The binder covered a largely helical surface of a TrbI F-type domain-containing protein from Sphingomonadales, where nonpolar side chains lay among polar and charged ones. All structures and outcomes described here were computed, and none was measured in a laboratory.

Target sequence: MSRELARPREQIVTVRLAETIARFVDAEARAQKDPQEGQARTLAYLKAAEAAVQDMGTGGRVVLVAEAVLAGEVPDATPELERRIAARLSPEKHP

Starting 87-residue minibinder: SNMSPLKKILVTPFVIYLLGQYGEVSIESPDEYKVNVGKDESKKEEIKKDLEKMFEELDINLSVEAEIEKDKDGNVVYRFKFHEKEN

Predicted starting complex, target first:
């Protein structure tokens, strides 16, 4: 599966995935709305987060949790993660 | 197959959220959670089913073992252990 002429550099990015999810879950717990609705929103959020991370990892890009970086400069893609999650949770504008 | 790292990251926050609706949550290990529900002895199977449904919805291949305990103050504590299925 080698591609030998000129390999694109692989991009490595990080996301603060655990922090992002924890903020959502904490907010849902404090909202004190119908528990069944809170569970449904949390499930939808987690599905969106999983799909967003998977989408970010396509095309040769590697996505790490921020905690995996012990040293060095790696771009923080958490804003992209949040935008992708929000887009997946938005009501459909068009079919 | 074995659970991906991504799915492992998703388990903990949902379990904490779901169990937190019932009482005080403590994490004993990555695969073992307790919830102190005071005096409510009637919720074990309901919580177990909710956890199993959540795992199914997230395509997480875990089964749930549930036990009831009493702490030293007489409070009801449910203990949930998670096991990978058929591996």
């Amino acid at each position: 599966m080698s591609r030998e002429l000129a390999r694109p550099r692989e991009q490595i990015v990080t996301v603060r995935l655990a922090e992002t999810i924890a903020r959502f879950v904490d907010a849902e717990a404090r909202a004190q709305k119908d528990p069944q609705e809170g569970q449904a929103r949390t499930l939808a959020y987690l599905k969106a987060a999983e799909a967003a991370v998977q989408d970010m990892g396509t095309g040769g890009r590697v996505v790490l949790v921020a905690e995996a970086v012990l040293a060095g400069e790696v771009p923080d893609a958490t804003p992209e993660l949040e935008r992708r999650i929000a887009a997946r949770l938005s009501p459909e504008k068009h079919p | 197959s074995n659970m991906s790292p991504l799915k492992k990251i998703l388990v903990t926050p949902f379990v904490i959220y779901l169990l937190g609706q019932y009482g005080e949550v403590s994490i004993e290990s990555p695969d073992e959670y307790k919830v102190n529900v005071g005096k409510d002895e009637s919720k074990k199977e309901e919580i177990k089913k909710d956890l199993e449904k959540m795992f199914e919805e997230l395509d997480i291949n875990l089964s749930v073992e549930a036990e009831i305990e009493k702490d030293k103050d007489g409070n009801v504590v449910y203990r949930f252990k998670f096991h990978e299925k058929e591996n």

The binder's first helix ran across the target from Leu17 and Ile21 to Leu46 and Glu50, and its second helix met target Leu43, Leu46 and Lys47. Each mutant was compared with the parent, meaning the best design up to that point. All swaps were in the binder.

## Mutant 1: P13V and E57A

Pro13, in the first helix, rested on target Ile21. Glu57, in the second, lay against target Leu43 and formed a salt bridge with Lys47. The change was predicted to hurt binding badly. Val13 and Ala57 kept the nonpolar contacts, but the salt bridge vanished and binder Tyr17 lost target Glu28, Ala29 and Gly38. Either swap could have been responsible.

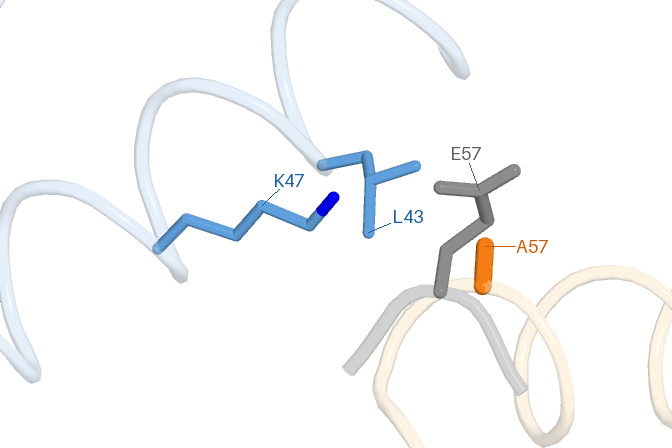
E57A near target Leu43 and Lys47, with the old side chain gray, the new one orange and target residues blue. Only one of the repeated predictions is pictured each time, with dashes for its possible hydrogen bonds; only those that persist from model to model count as bonds in the text.

## Mutant 2: Y17Q and L18V

Tyr17, in the first helix, lay against target Val25, Glu28, Ala29, Gly38, Gln39 and Thr42, while Leu18 had no lasting contact. With these swaps, predicted affinity fell sharply. Gln17 only grazed Thr42 and Val18 stayed off the target, although binder Leu10 gained target Leu46. Loss of the broad aromatic ring was the likelier cause.

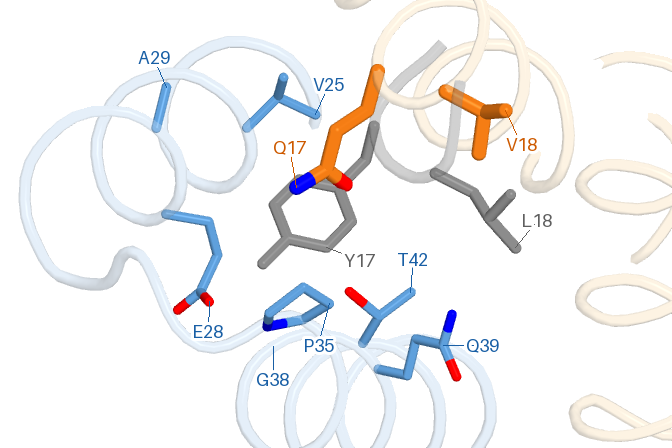
Y17Q and L18V with target Val25, Glu28, Ala29, Gln39 and Thr42.

## Mutant 3: Y17P

Proline alone replaced Tyr17 and its wide contact with the target. This mutant was predicted to bind far more weakly than the parent. No reliable pose emerged. Proline cannot fill the space of a tyrosine and lacks a backbone amide hydrogen, so it may have both emptied the site and disturbed the helix.

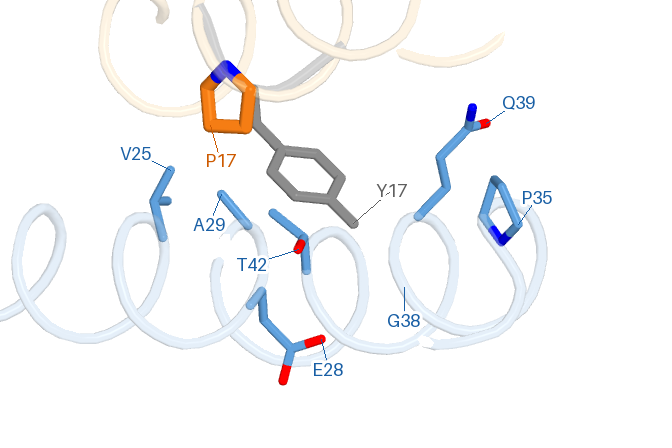
Y17P laid onto the parent's pose, near target Val25, Gln39 and Thr42.

## Mutant 4: E57R

Arginine replaced Glu57, the partner of target Leu43 and Lys47. In predicted binding, the swap made the mutant far inferior to the parent. Its placement on the target was uncertain. A positive charge facing Lys47 plausibly turned attraction into repulsion.

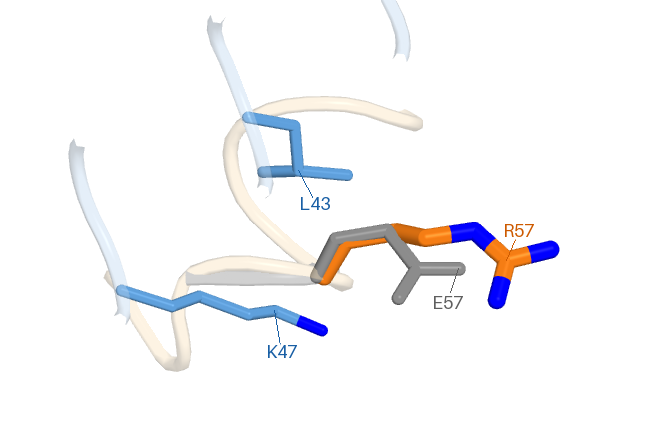
E57R laid onto the parent's pose, beside target Leu43 and Lys47.

## Mutant 5: K7R and I9Q

In the first helix, Lys7 formed a salt bridge with target Glu50, and Ile9 sat on target Leu17. The change was computed to weaken binding greatly. Arg7 kept the bridge, but Gln9 merely brushed target Leu17 and Val65. Binder Leu10 gained target Leu17 and Ala49, while binder Tyr17 lost Ala29 and Gln39. A polar amide on a nonpolar patch was the more plausible fault, though it was not tested alone.

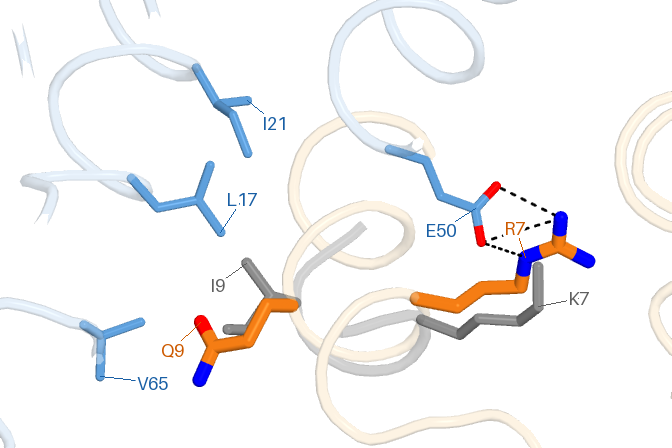
K7R and I9Q with target Leu17, Ile21, Glu50 and Val65.

## Mutant 6: Y17W and L58R

Tyr17 spanned the patch around target Val25 and Thr42, and Leu58, in the second helix, rested on target Leu43 and Leu46. Modelled affinity dropped steeply. The complex had no dependable arrangement. Arginine may have put a charge against two leucines, or tryptophan may have been too bulky.

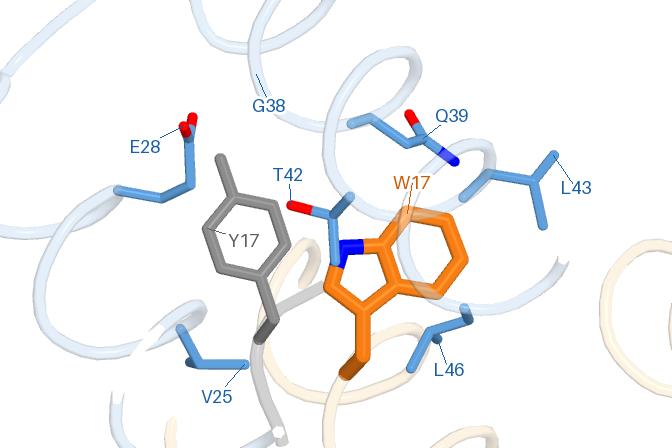
Y17W near target Val25, Glu28, Gln39 and Thr42.

## Mutant 7: Q21I and L58Q

Gln21, in the first helix, lay against target Gln39 and hydrogen-bonded to it, while Leu58 covered target Leu43 and Leu46. This mutant was expected to bind much more weakly than the parent. Again the pose was unresolved. Isoleucine could not make the hydrogen bond, but the feature shared with the previous mutant, a polar residue at 58, suggested that the leucine mattered.

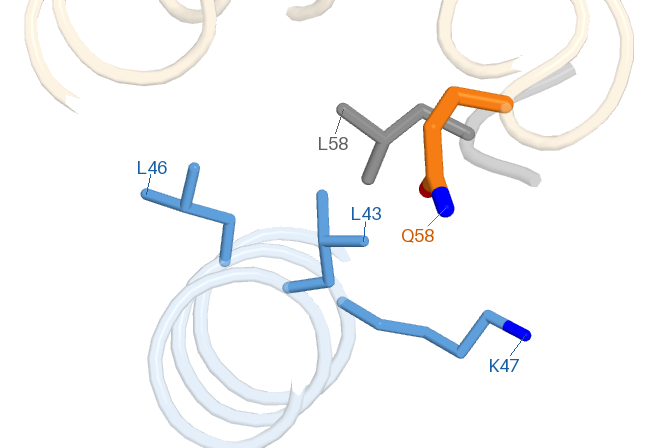
L58Q with target Leu43, Leu46 and Lys47.

## Mutant 8: Y17F and E57K

These swaps removed the hydroxyl from Tyr17, which reached from target Val25 to Thr42, and reversed the charge of Glu57 opposite target Lys47. They left the mutant far inferior to the parent in predicted binding. Phe17 held only Val25 and Thr42, and Lys57 kept Leu43 without a salt bridge. Given the E57R result, the positive charge could have been enough to explain the loss.

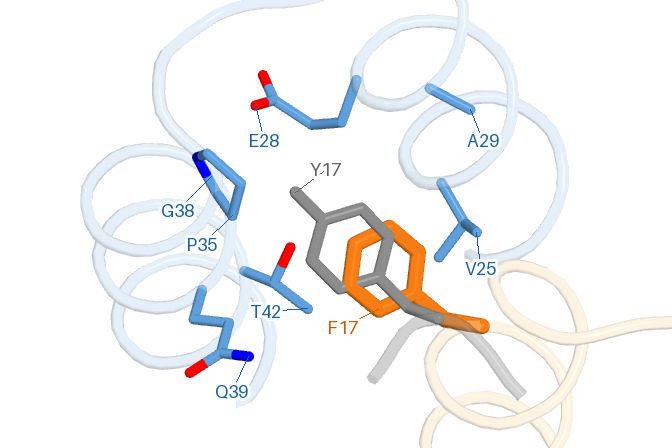
Y17F near target Val25, Glu28, Ala29, Gln39 and Thr42.

## Mutant 9: P13G and D50N

Pro13 rested on target Ile21, and Asp50, in the second helix, grazed target Gln39. The change was predicted to help binding, and this mutant became the parent. Gly13 only skimmed target Ile21 and Val25, and Asn50 still grazed Gln39. Binder Leu10 gained target Leu46, while binder Leu6 lost target Gln54. Removing proline may have let the helix settle differently, but the loss of a charge at 50 could also have contributed.

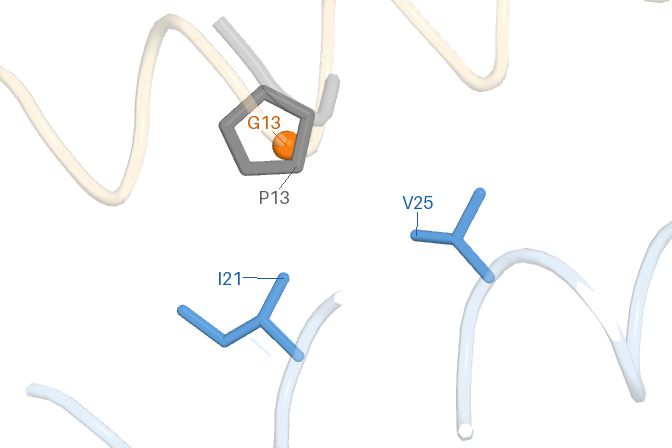
P13G with target Ile21 and Val25.

## Mutant 10: G20S

Gly20, in the first helix, made no persistent contact with the target. With serine there, predicted affinity held steady, and the parent was retained. Ser20 brushed target Ala29, and binder Tyr17 gained a hydrogen bond to the backbone of target Gln39. This edge position apparently had room for a small side chain but gained little from one.

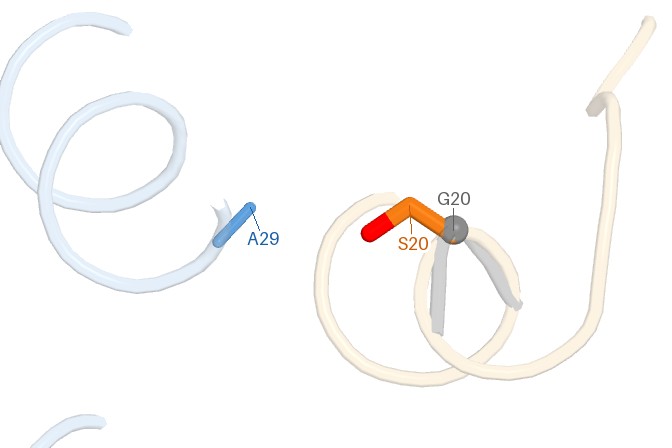
G20S beside target Ala29.

## Mutant 11: M54G

Met54, in the second helix, made only glancing contact with target Leu43. The mutant was predicted to bind more strongly than the parent and took its place. Gly54 also grazed Leu43, but binder Phe14 now lay against target Gln39 and Leu43, and binder Asn50 against Gln39. Removing the long side chain probably let its neighbors reach the target.

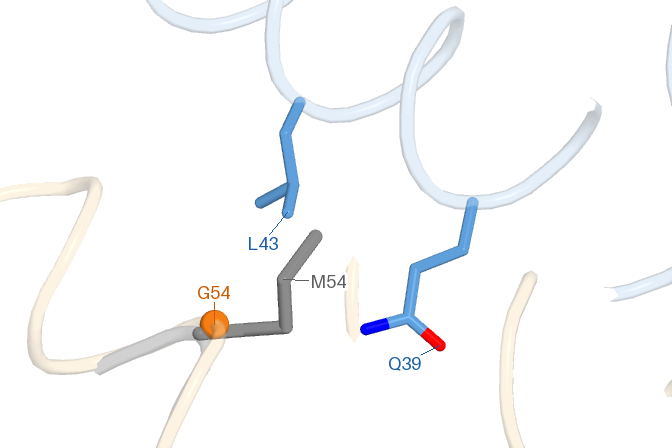
M54G with target Gln39 and Leu43.

## Mutant 12: K7S

Lys7 lay along target Glu50 and formed a salt bridge with it. In modelled binding, serine left the mutant on par with the parent, which was kept. Ser7 had no lasting target contact, and binder Asn50 lost Gln39. The bridge seemed dispensable, as ion pairs exposed to water often are.

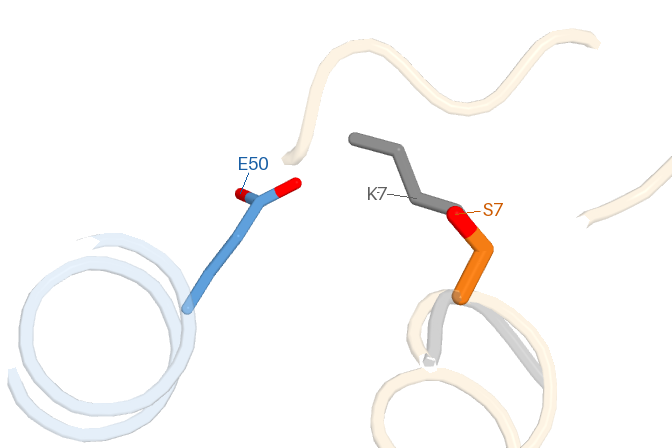
K7S beside target Glu50.

## Mutant 13: L10M

Leu10, in the first helix, rested on target Leu46 and Glu50. The change was predicted to be neutral for binding and was not carried forward. Met10 kept both contacts, although binder Lys7 lay less closely against Glu50 and binder Asn50 lost Gln39. A nonpolar side chain of similar size apparently served equally well.

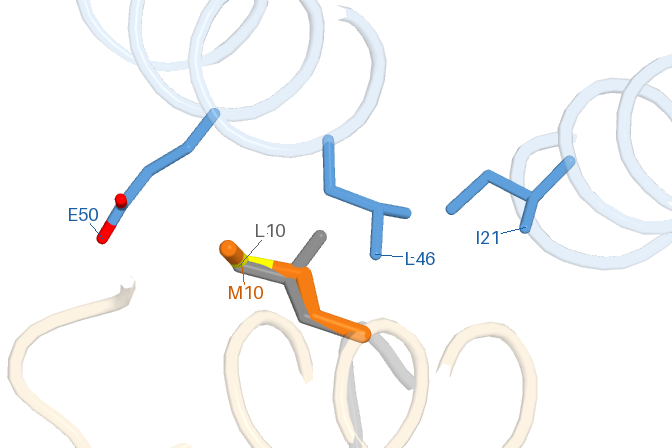
L10M with target Ile21, Leu46 and Glu50.

## Mutant 14: E57L

In this parent, Glu57 only brushed target Leu43 and Lys47. With leucine there, computed affinity stayed about level, and the parent stood. Leu57 touched the same pair just as lightly. The negative charge thus appeared unnecessary in this background, although positive residues had fared badly in the starting one.

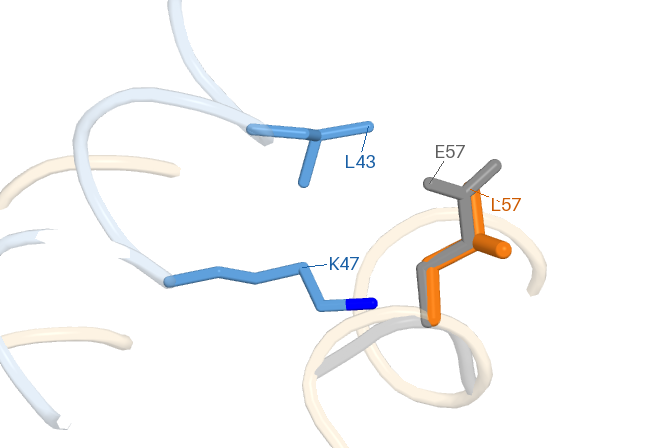
E57L with target Leu43 and Lys47.

## Mutant 15: I9L and Y17F

Ile9 sat on target Leu17 and Ala18, and binder Tyr17 still covered the patch around target Val25 and Thr42. The mutant was predicted to bind about as strongly as the parent and was not adopted. Leu9 lost Ala18, and Phe17 kept all the tyrosine's partners except Ala29. The ring seemed to matter more than its hydroxyl, which pointed further toward E57K as the problem in mutant 8.

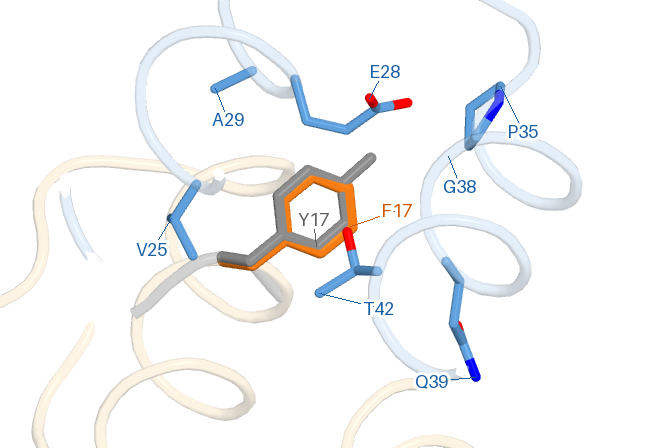
Y17F with target Val25, Glu28, Gly38, Gln39 and Thr42.

## Mutant 16: L10D

Aspartate replaced Leu10, which lay against target Leu46 and Glu50. The swap made the mutant far inferior to the parent in predicted binding. Asp10 placed a negative charge close to Glu50. Binder Ile9 lost target Ala18, Phe14 lost Leu46 and Asn50 lost Gln39, although Tyr17 gained a hydrogen bond to the Gln39 backbone. Repulsion and lost nonpolar contact probably acted together.

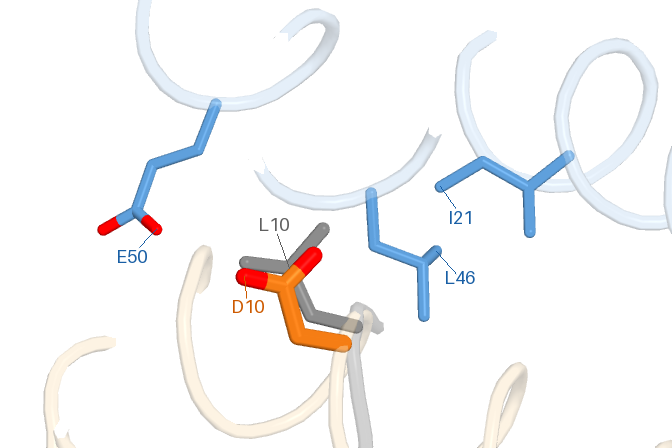
L10D with target Ile21, Leu46 and Glu50.

## Mutant 17: G13A and E56K

Gly13 skimmed target Ile21 and Val25, while Glu56, in the second helix, had no regular target contact. The change was computed to have little effect on binding, so the parent remained. Ala13 also brushed Leu46, and Lys56 stayed clear of the target. Binder Tyr17 gained a hydrogen bond to the backbone of target Gly38, while binder Ile9 and Phe14 lost Ala18 and Leu46, respectively. A methyl group at 13 appeared tolerable.

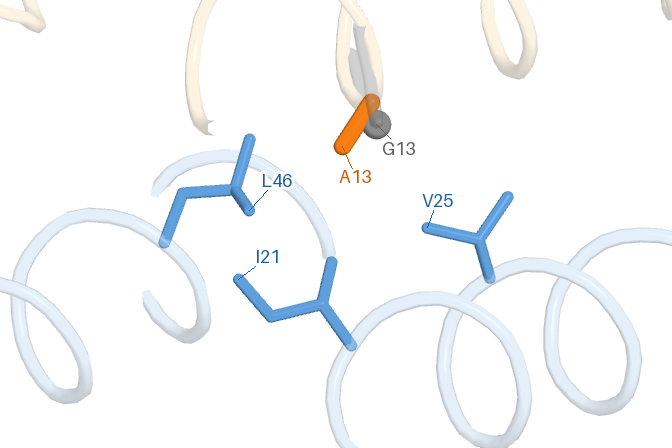
G13A with target Ile21, Val25 and Leu46.

## Mutant 18: I16F and G54Y

Ile16, in the first helix, grazed target Val25, and Gly54 grazed target Leu43. Predicted affinity fell sharply, and the parent was kept. Phe16 still only brushed Val25. Tyr54 lay against Gln39 and Leu43 and hydrogen-bonded to Gln39, which binder Leu18 and Gln21 also reached. However, Phe14 and Asn50 lost the contacts they had gained with M54G. Bulk at 54 may have displaced them, though I16F could not be excluded as a cause.

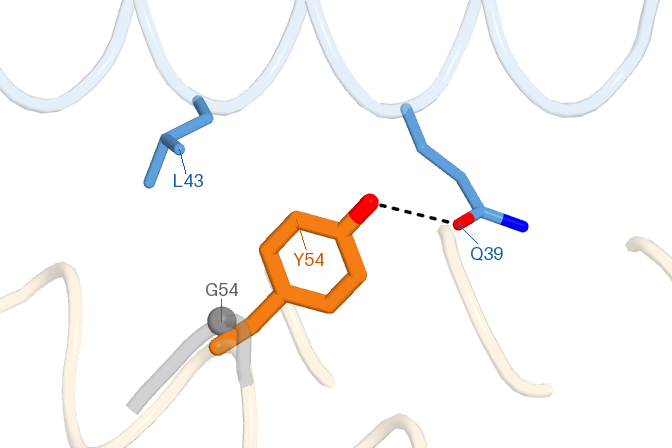
G54Y with target Gln39 and Leu43.

## What the predictions favored

The best design was mutant 11, carrying P13G, D50N and M54G. It was predicted to bind far better than the starting design, with a well-defined modelled interface.

Final sequence: SNMSPLKKILVTGFVIYLLGQYGEVSIESPDEYKVNVGKDESKKEEIKKNLEKGFEELDINLSVEAEIEKDKDGNVVYRFKFHEKEN

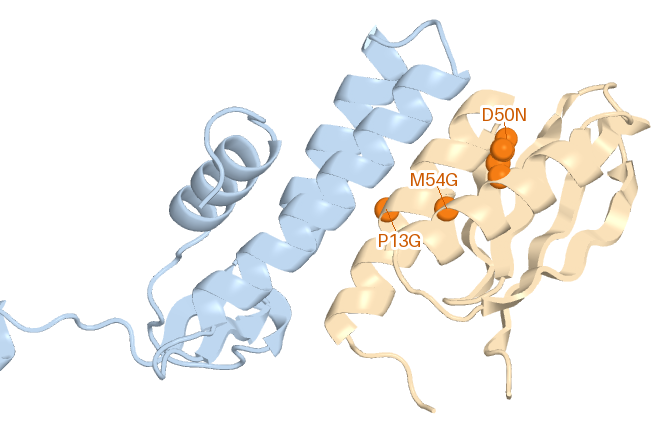
The final complex, with the target pale blue, the binder pale orange and side chains that differ from the start as orange spheres.

The predictions favored a mostly nonpolar interface. Binder position 17 suited tyrosine or phenylalanine, spread over target Val25, Glu28, Gly38, Gln39 and Thr42. Position 10 suited leucine or methionine against target Leu46 and Glu50, and position 9 isoleucine or leucine against target Leu17. Binder Phe14 and Leu58 covered target Leu43 and Leu46, and binder Leu6 covered target Glu50 and Val53, although Leu6 and Phe14 were never varied.

Small residues were favored nearby: glycine or alanine at 13, and glycine at 54, which apparently gave Phe14 and Asn50 access to target Gln39. Salt bridges from positions 7 and 57 appeared optional in the final background.

The clearest things to avoid were a negative charge at 10, a positive charge at 57 and proline at 17. Paired swaps also argued, less firmly, against polar residues at 9 and 58, glutamine at 17 and a bulky ring at 54.